Here is the target, a MerR family transcriptional regulator from Nocardia, or possibly one domain of it: MDDDMLFTIGALAERTGLTVKTIRFYSDKGIVPPTAHSPTGYRLYDADAAARLELVRTLRELGIGLSTVARCWRTRPL

And here is the starting binder, a nanobody of 122 residues: QVQLVESGGGLVQAGGSLRLSCAASGLTSNVVLMGWFRQAPGKEREFVAAIMTGGRTTYADSVKGRFTISRDNSKNTQYLQMNSLKPEDTAVYYCAAVEMSSGPSRRVTVYWGQGTQVTVSS

Folding the sequences together gives this model.
């Protein structure tokens, strides 16, 4: 039940302190893609996506470049 | 009760090499990244190098080609091989680990070691 919660971009912005524009940018770049879309087409994110966004914020605050952050949690097929 | 302990720092002449070690305990399979950061007196801490869970490495531009980060298969230890050292590399070097917990209360945690001094004389 709790793992089924979906967040809007606005909810993610409140949770992370990032701007909506920044979150949309990360989504458009595939860094934190949306989990689903609402019936009217707006982006929805699950708990894993929210955690990934927090990871992106943390790594960026540590000074790790965005291209590196984009690769941080993408697992390559082995 | 994650502990990170750095070693291998010291005094070395410019052009020389050092190998730093970071022994870790208490880390879980939730680690997404391990790495090295450094701080010179009066400056902000800066990123040096990182190794991700999948083995991919990344480096700050100022050290690329000179430093190599690695992990020991026996585990819980990562290394930073520092070659062609310059006086500008003088700093306290900190080992770090980043975990992302699993489950509905996912949180990102950064663990830091206490640091090891590297001094490069000209």
């Amino acid at each position: 039940m709790d793992d089924d919660m979906l967040f809007t971009i606005g909810a993610l912005a409140e949770r992370t302190g990032l701007t909506v524009k920044t979150i949309r940018f990360y989504s458009d770049k595939g860094i934190v893609p949306p989990t689903a879309h609402s019936p009217t087409g707006y982006r929805l994110y699950d708990a894993d996506a929210a955690a990934r966004l927090e990871l992106v914020r943390t790594l960026r605050e540590l000074g790790i470049g965005l291209s590196t952050v984009a690769r941080c949690w993408r697992t390559r097929p082995l | 009760q994650v502990q990170l302990v750095e070693s291998g720092g010291g005094l070395v002449q410019a052009g020389g090499s050092l190998r730093l070690s970071c022994a870790a305990s208490g880390l879980t399979s939730n680690v997404v990244l391990m790495g090295w950061f450094r701080q010179a007196p009066g400056k902000e801490r800066e990123f040096v190098a990182a190794i991700m869970t999948g083995g991919r490495t990344t480096y700050a531009d100022s050290v690329k080609g000179r430093f190599t980060i690695s992990r020991d298969n026996s585990k819980n230890t990562q290394y930073l091989q520092m070659n062609s050292l310059k006086p500008e590399d003088t700093a306290v070097y900190y080992c770090a680990a980043v975990e992302m917990s699993s489950g509905p209360s996912r949180r990102v945690t950064v663990y830091w070691g206490q640091g090891t001094q590297v001094t490069v004389s000209s």

The site lay mainly on the target's helices, with A51, L55, L59 and L62 offering nonpolar surface among the more polar E54, T58, T68 and R71. Loop residues such as I64, C72 and R74 added to it. The nanobody, numbered here sequentially rather than by an antibody scheme, met the target with all three CDR loops and with F37, F47 and W112 of its framework. Each mutant was made from the best design so far, the incumbent, and compared with it. The structures and the direction of every change in binding were computed, and no measurement confirmed them.

We begin in the binder's CDR2 with M52→R, where the methionine had rested against the target's C72. The mutation was predicted to be strongly deleterious, and the starting design stayed in place. The mutant could not be positioned reliably on the target, so its contacts are unknown. A plausible reading is that a charged group was a poor substitute for a nonpolar contact, particularly a positive one so near the target's R71.

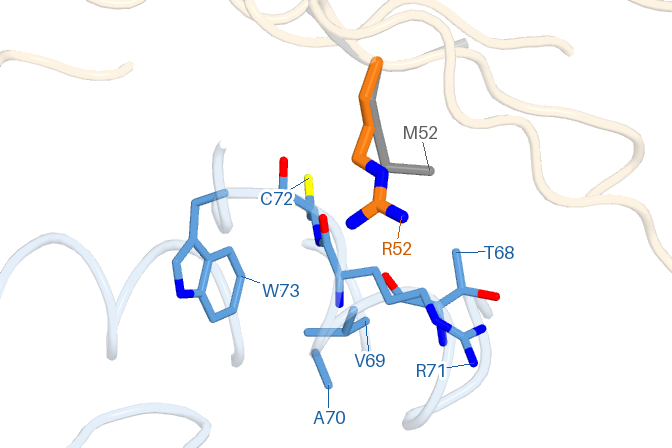
M52→R near target residues T68 to W73, with the mutant laid onto the earlier design's pose; in the close-ups the old side chain is gray, the new one orange and the target's residues blue. These views use one predicted model apiece and draw its polar contacts as dashes; the text goes by what most predictions agree on, which may be fewer bonds.

In the same loop came R56→Y. This arginine had lain against the target's R71, bringing two positive charges close together. Predicted affinity increased, and the mutant became the incumbent. The tyrosine still leaned on R71, so the likely gain came from keeping the contact while removing the repulsion.

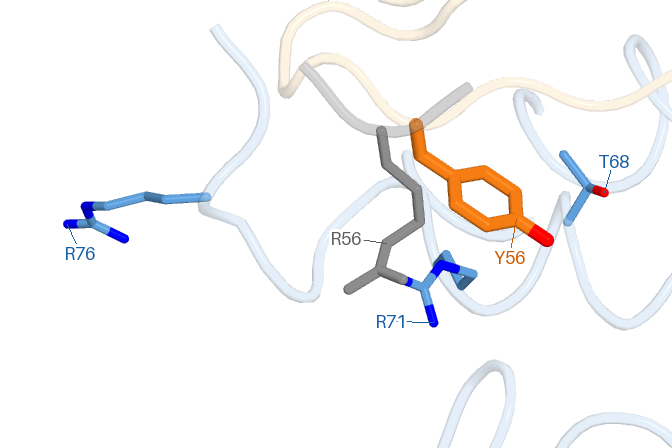
R56→Y with the target's T68, R71 and R76.

V31→M altered a CDR1 residue that had no consistent contact with the target. It was predicted to be neutral and was not kept. The methionine found no lasting partner either, which probably explains why the extra length made little difference.

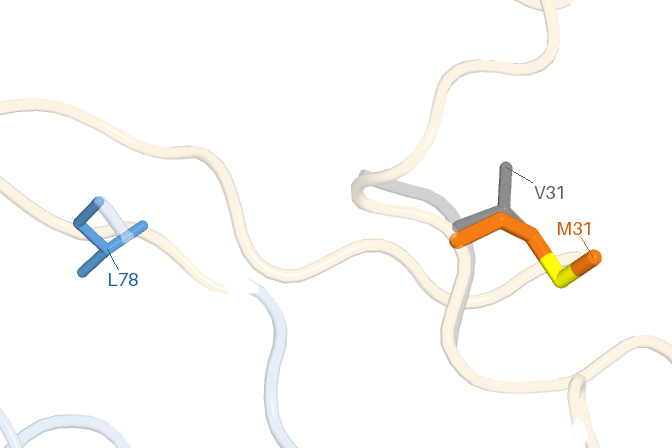
V31→M beside the target's L78.

Its neighbor, changed by N30→L, had likewise made no regular contact. Predicted affinity was about the same, and the incumbent stood. The leucine only grazed the target's P77, apparently too lightly to matter.

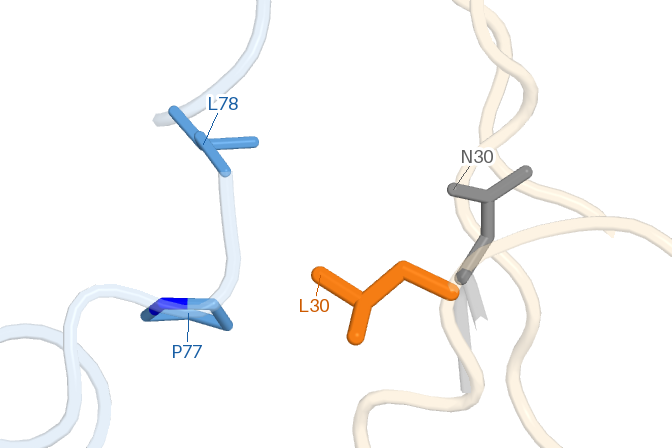
N30→L with the target's P77 and L78.

Y56→F took the hydroxyl off the binder ring that lay against the target's R71. This was expected neither to help nor to hurt, so tyrosine remained. The phenylalanine touched both T68 and R71, suggesting that the hydroxyl was dispensable.

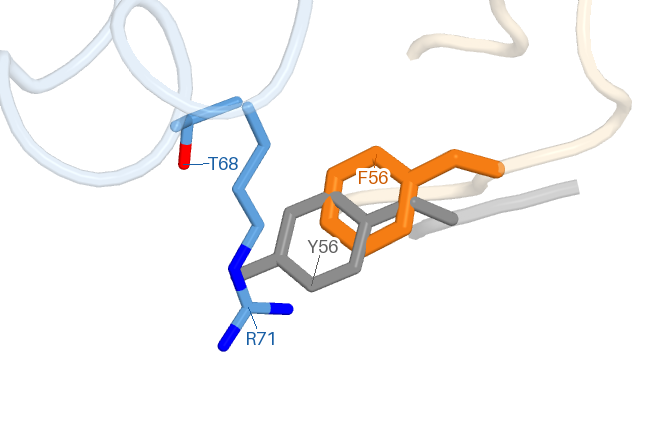
Y56→F with the target's T68 and R71.

Turning to CDR3, V108→R replaced a valine nestled against the target's E54, L55 and T58. Predicted affinity was far lower, and the mutant was dropped. No dependable model of the complex emerged. Although an arginine might in principle pair with E54, it was probably too long and too polar for a spot where a compact side chain had fitted against the helix.

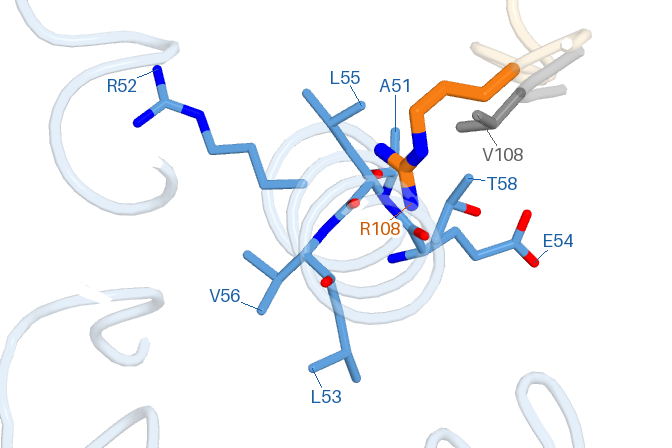
V108→R among target residues A51 to V56 and T58, with the mutant laid onto the earlier design's pose.

Also in CDR3, M100→Q exchanged a methionine that touched the target's A51 and L55. The mutation was predicted to be beneficial and was carried forward alongside Y56. The glutamine gave up L55 but stayed against A51 and formed a hydrogen bond to its backbone. An amide has about the reach of methionine and can also donate hydrogen bonds, and that directed interaction seems to have been worth more than the lost packing.

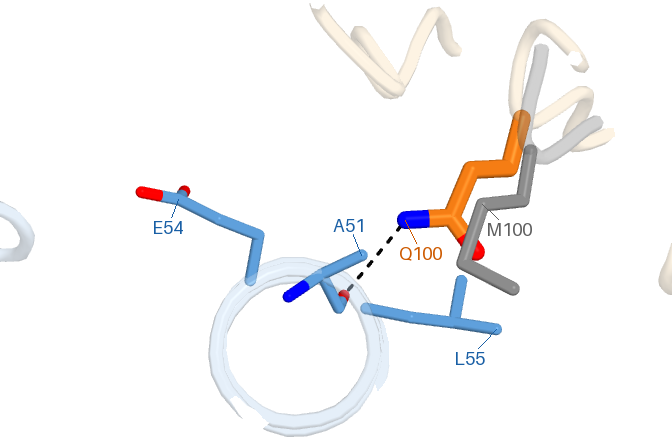
M100→Q with the target's A51, E54 and L55.

V32→I added a carbon to a CDR1 side chain in contact with the target's L55. Predicted affinity hardly moved, and valine was retained. The isoleucine met the same leucine, so either branched hydrocarbon appeared adequate.

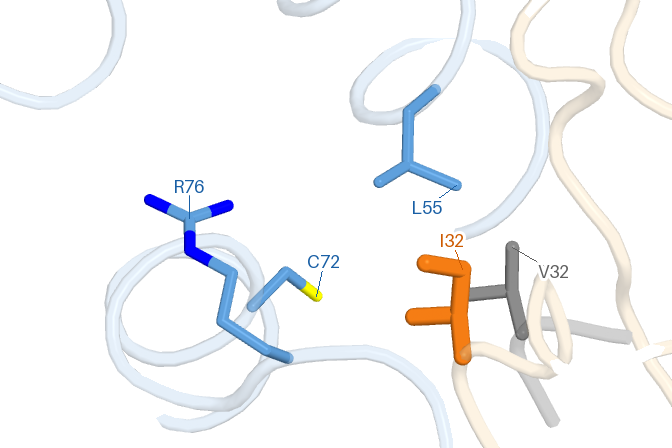
V32→I with the target's L55, C72 and R76.

R106→K concerned a CDR3 arginine that formed a salt bridge with the target's D48 and lay against A51. The swap was predicted to be neutral, leaving the incumbent unchanged. The lysine kept the A51 contact but lost the salt bridge, a sign that this ion pair contributed little. Surface salt bridges often do, because water competes for both charges.

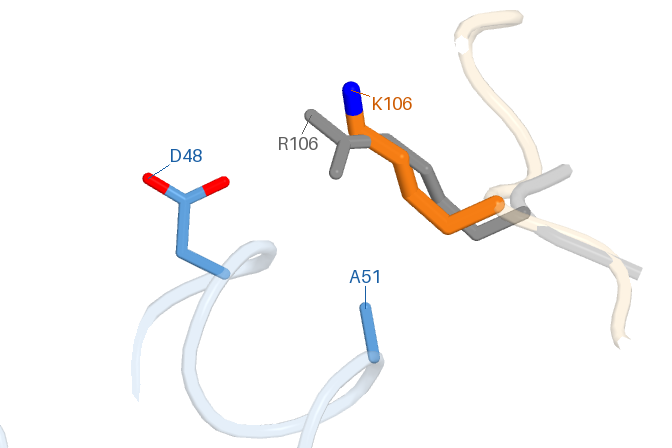
R106→K with the target's D48 and A51.

Further along CDR3, V110→L lengthened a side chain that sat against the target's L62. It was expected to hurt badly and was discarded. The leucine still touched L62, but elsewhere the binder's Q100 lost its packing against A51. Perhaps the larger, differently branched residue shifted the loop, though the contacts alone hardly account for so large an effect.

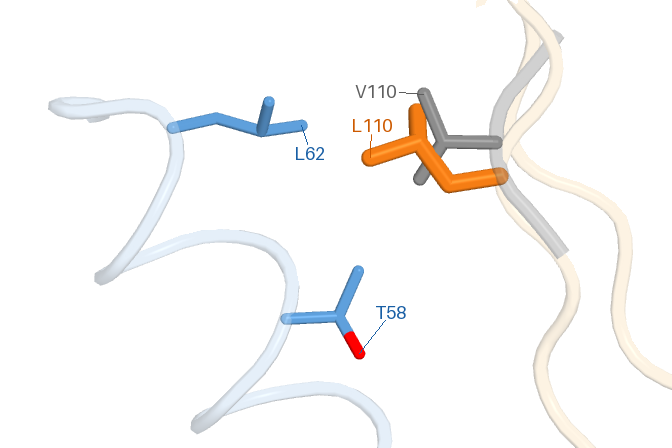
V110→L with the target's T58 and L62.

Back in CDR2, Y56→H put a smaller, more polar ring in place of the tyrosine, which in this incumbent touched the target's T68 and R71. Predicted affinity was essentially unchanged, so tyrosine stayed. The histidine held only R71, while the binder's V32 picked up the target's C72 and its F47 picked up G63. Those gains may have offset the loss, or the contact between position 56 and T68 may simply have been minor.

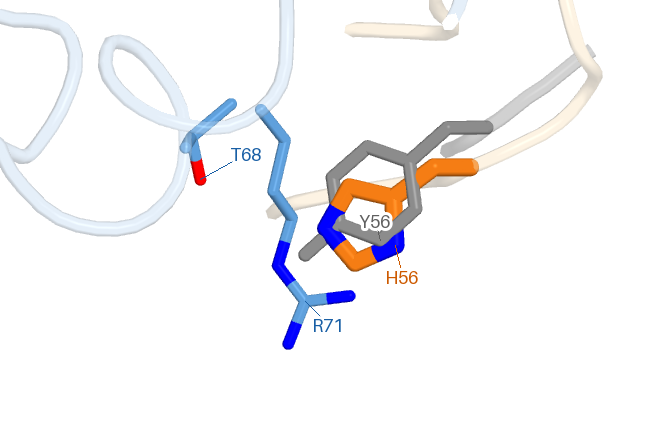
Y56→H with the target's T68 and R71.

Y56→I did away altogether with the ring that lay on the target's T68 and R71. This too was predicted to be neutral and was not adopted. The isoleucine rested on R71 alone. It seems that the position did not need to be aromatic, and that quite different uncharged side chains could serve.

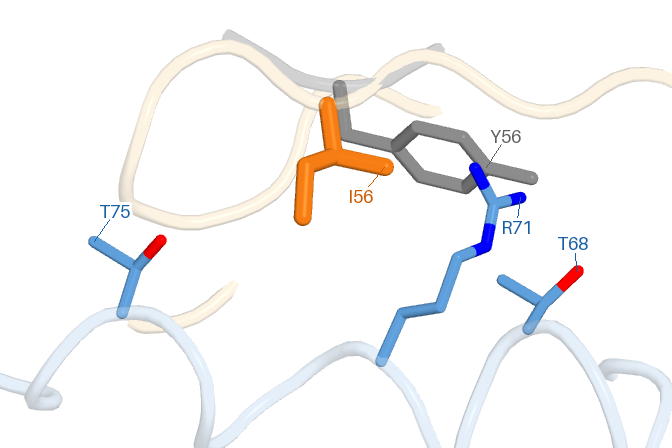
Y56→I with the target's T68, R71 and T75.

In CDR1, L33→R replaced a leucine in contact with the target's I64. Predicted affinity decreased sharply, and leucine was kept. The mutant's placement on the target was too uncertain to read contacts from. Most likely, a charge pressed against hydrocarbon lost its surrounding water and gained no partner in return.

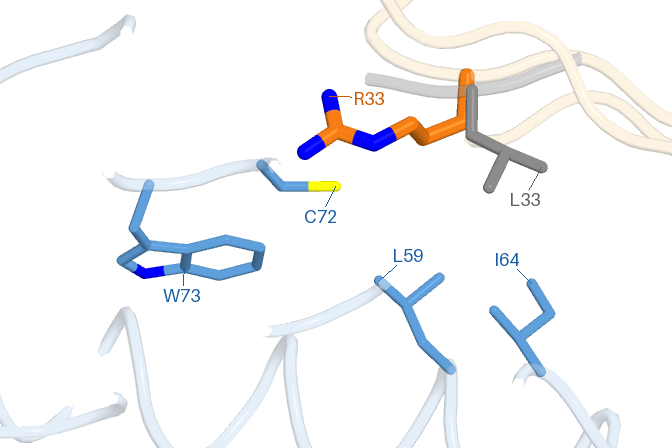
L33→R near the target's L59, I64, C72 and W73, with the mutant laid onto the earlier design's pose.

R106→G removed the whole CDR3 side chain that paired with the target's D48 and touched A51. Predicted affinity was higher, and G106 joined Y56 and Q100 in the incumbent. The glycine only brushed A51, E54 and R74, so its own contacts do not explain the gain. It may have let the loop settle differently, or removed a positive charge from the vicinity of R74. Either would fit the neutral result for lysine, which is also long and positive.

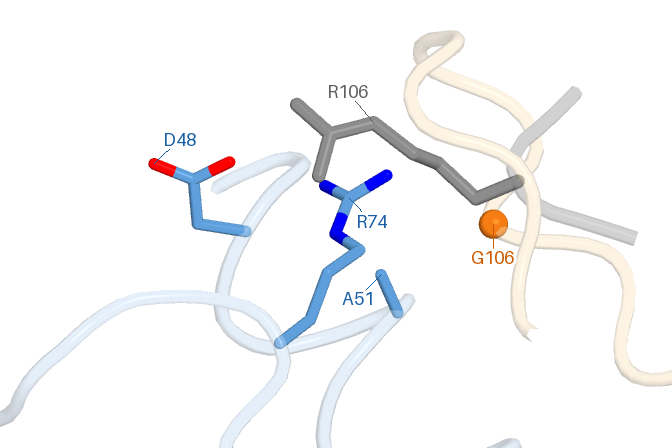
R106→G with the target's D48, A51 and R74.

M52→E brought a negative charge to the CDR2 position where methionine now lay against the target's R71 and C72. It was predicted to be deleterious, and methionine stayed. The glutamate lost both contacts and formed a hydrogen bond to T75, with no salt bridge to R71, while the binder's Y56 gained a hydrogen bond to that arginine. Since charges of both signs fared poorly at position 52, the nonpolar packing of methionine was probably what counted.

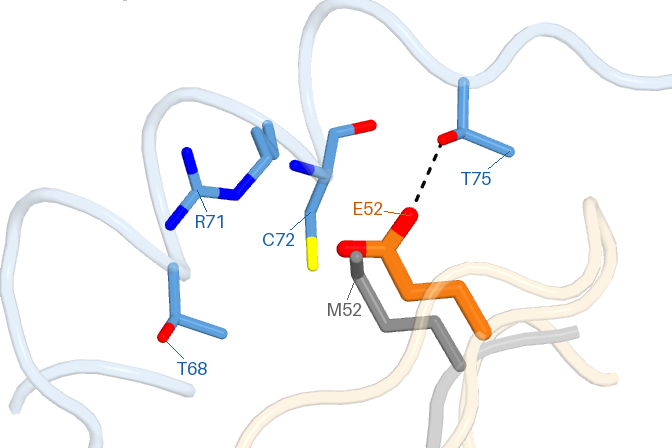
M52→E with the target's T68, R71, C72 and T75.

Y56→R restored the original residue in place of the tyrosine lying on the target's T68 and R71. The reversion was predicted to be strongly deleterious and was rejected. The arginine touched R71 and even made a hydrogen bond to its backbone, but no longer reached T68. Histidine and isoleucine had lost T68 without a predicted cost, so the positive charge beside R71 is the likelier cause.

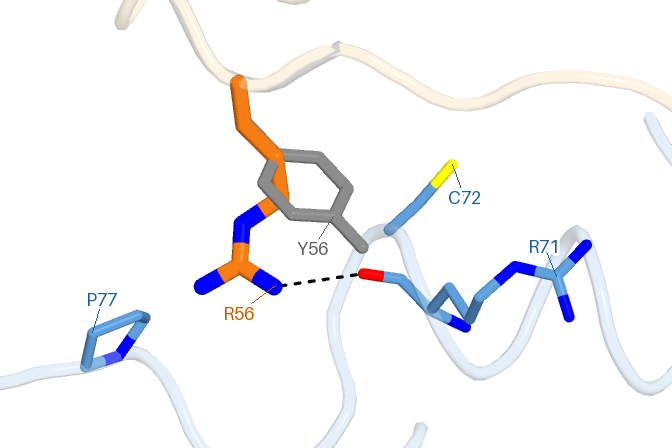
Y56→R with the target's R71, C72 and P77, the old binder laid onto the new pose.

Q100→E turned an amide into a carboxylate in CDR3, where the glutamine had a hydrogen bond to the backbone of the target's A51 and lay against A51 and R74. Predicted affinity was much lower, and glutamine was retained. The glutamate traded those contacts for a salt bridge with R76. A charged carboxylate cannot donate a hydrogen bond to a backbone carbonyl, and it may also have been repelled by the target's E54. That would explain why it fared badly where uncharged methionine had been tolerated.

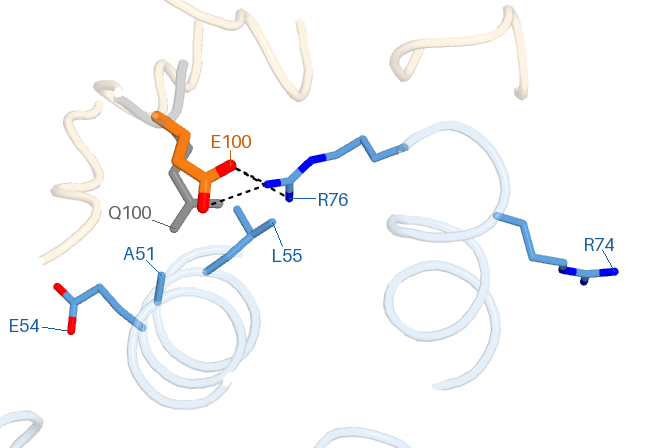
Q100→E with the target's A51, E54, L55, R74 and R76.

The best design overall carried R56→Y, M100→Q and R106→G. Its predicted affinity was far higher than that of the starting nanobody, although the modelled interface was only moderately certain. Its sequence was: QVQLVESGGGLVQAGGSLRLSCAASGLTSNVVLMGWFRQAPGKEREFVAAIMTGGYTTYADSVKGRFTISRDNSKNTQYLQMNSLKPEDTAVYYCAAVEQSSGPSGRVTVYWGQGTQVTVSS

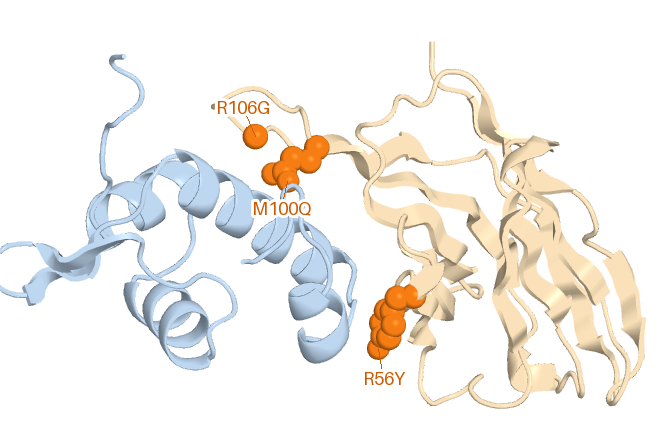
The whole final complex, with the target pale blue, the binder pale orange and the side chains that differ from the start as orange spheres.

So what does this target want from a binder? The predictions favored nonpolar side chains over its hydrophobic surface: valine or isoleucine at binder position 32 against L55, leucine at 33 against I64, methionine at 52 against R71 and C72, and valines at 108 and 110 along the helix from E54 to L62. The binder's F37 and W112 on L62, F47 on I64 and V98 on L59 completed that surface, and its T58 formed a hydrogen bond to T68, but none of these was varied.

Around that surface, the predictions favored an uncharged residue at 56 beside the target's R71, glutamine at 100 to reach the backbone of A51, and glycine at 106, in a CDR3 whose backbone at S101 and G103 made hydrogen bonds to R74. The substitutions tried at 30 and 31 mattered little. The predictions argued against arginine at 33, 52, 56 and 108, glutamate at 52 and 100, and the bulkier leucine at 110. Salt bridges were a poor guide here, since predicted affinity increased when the one to D48 was removed with glycine and decreased when glutamate formed one to R76.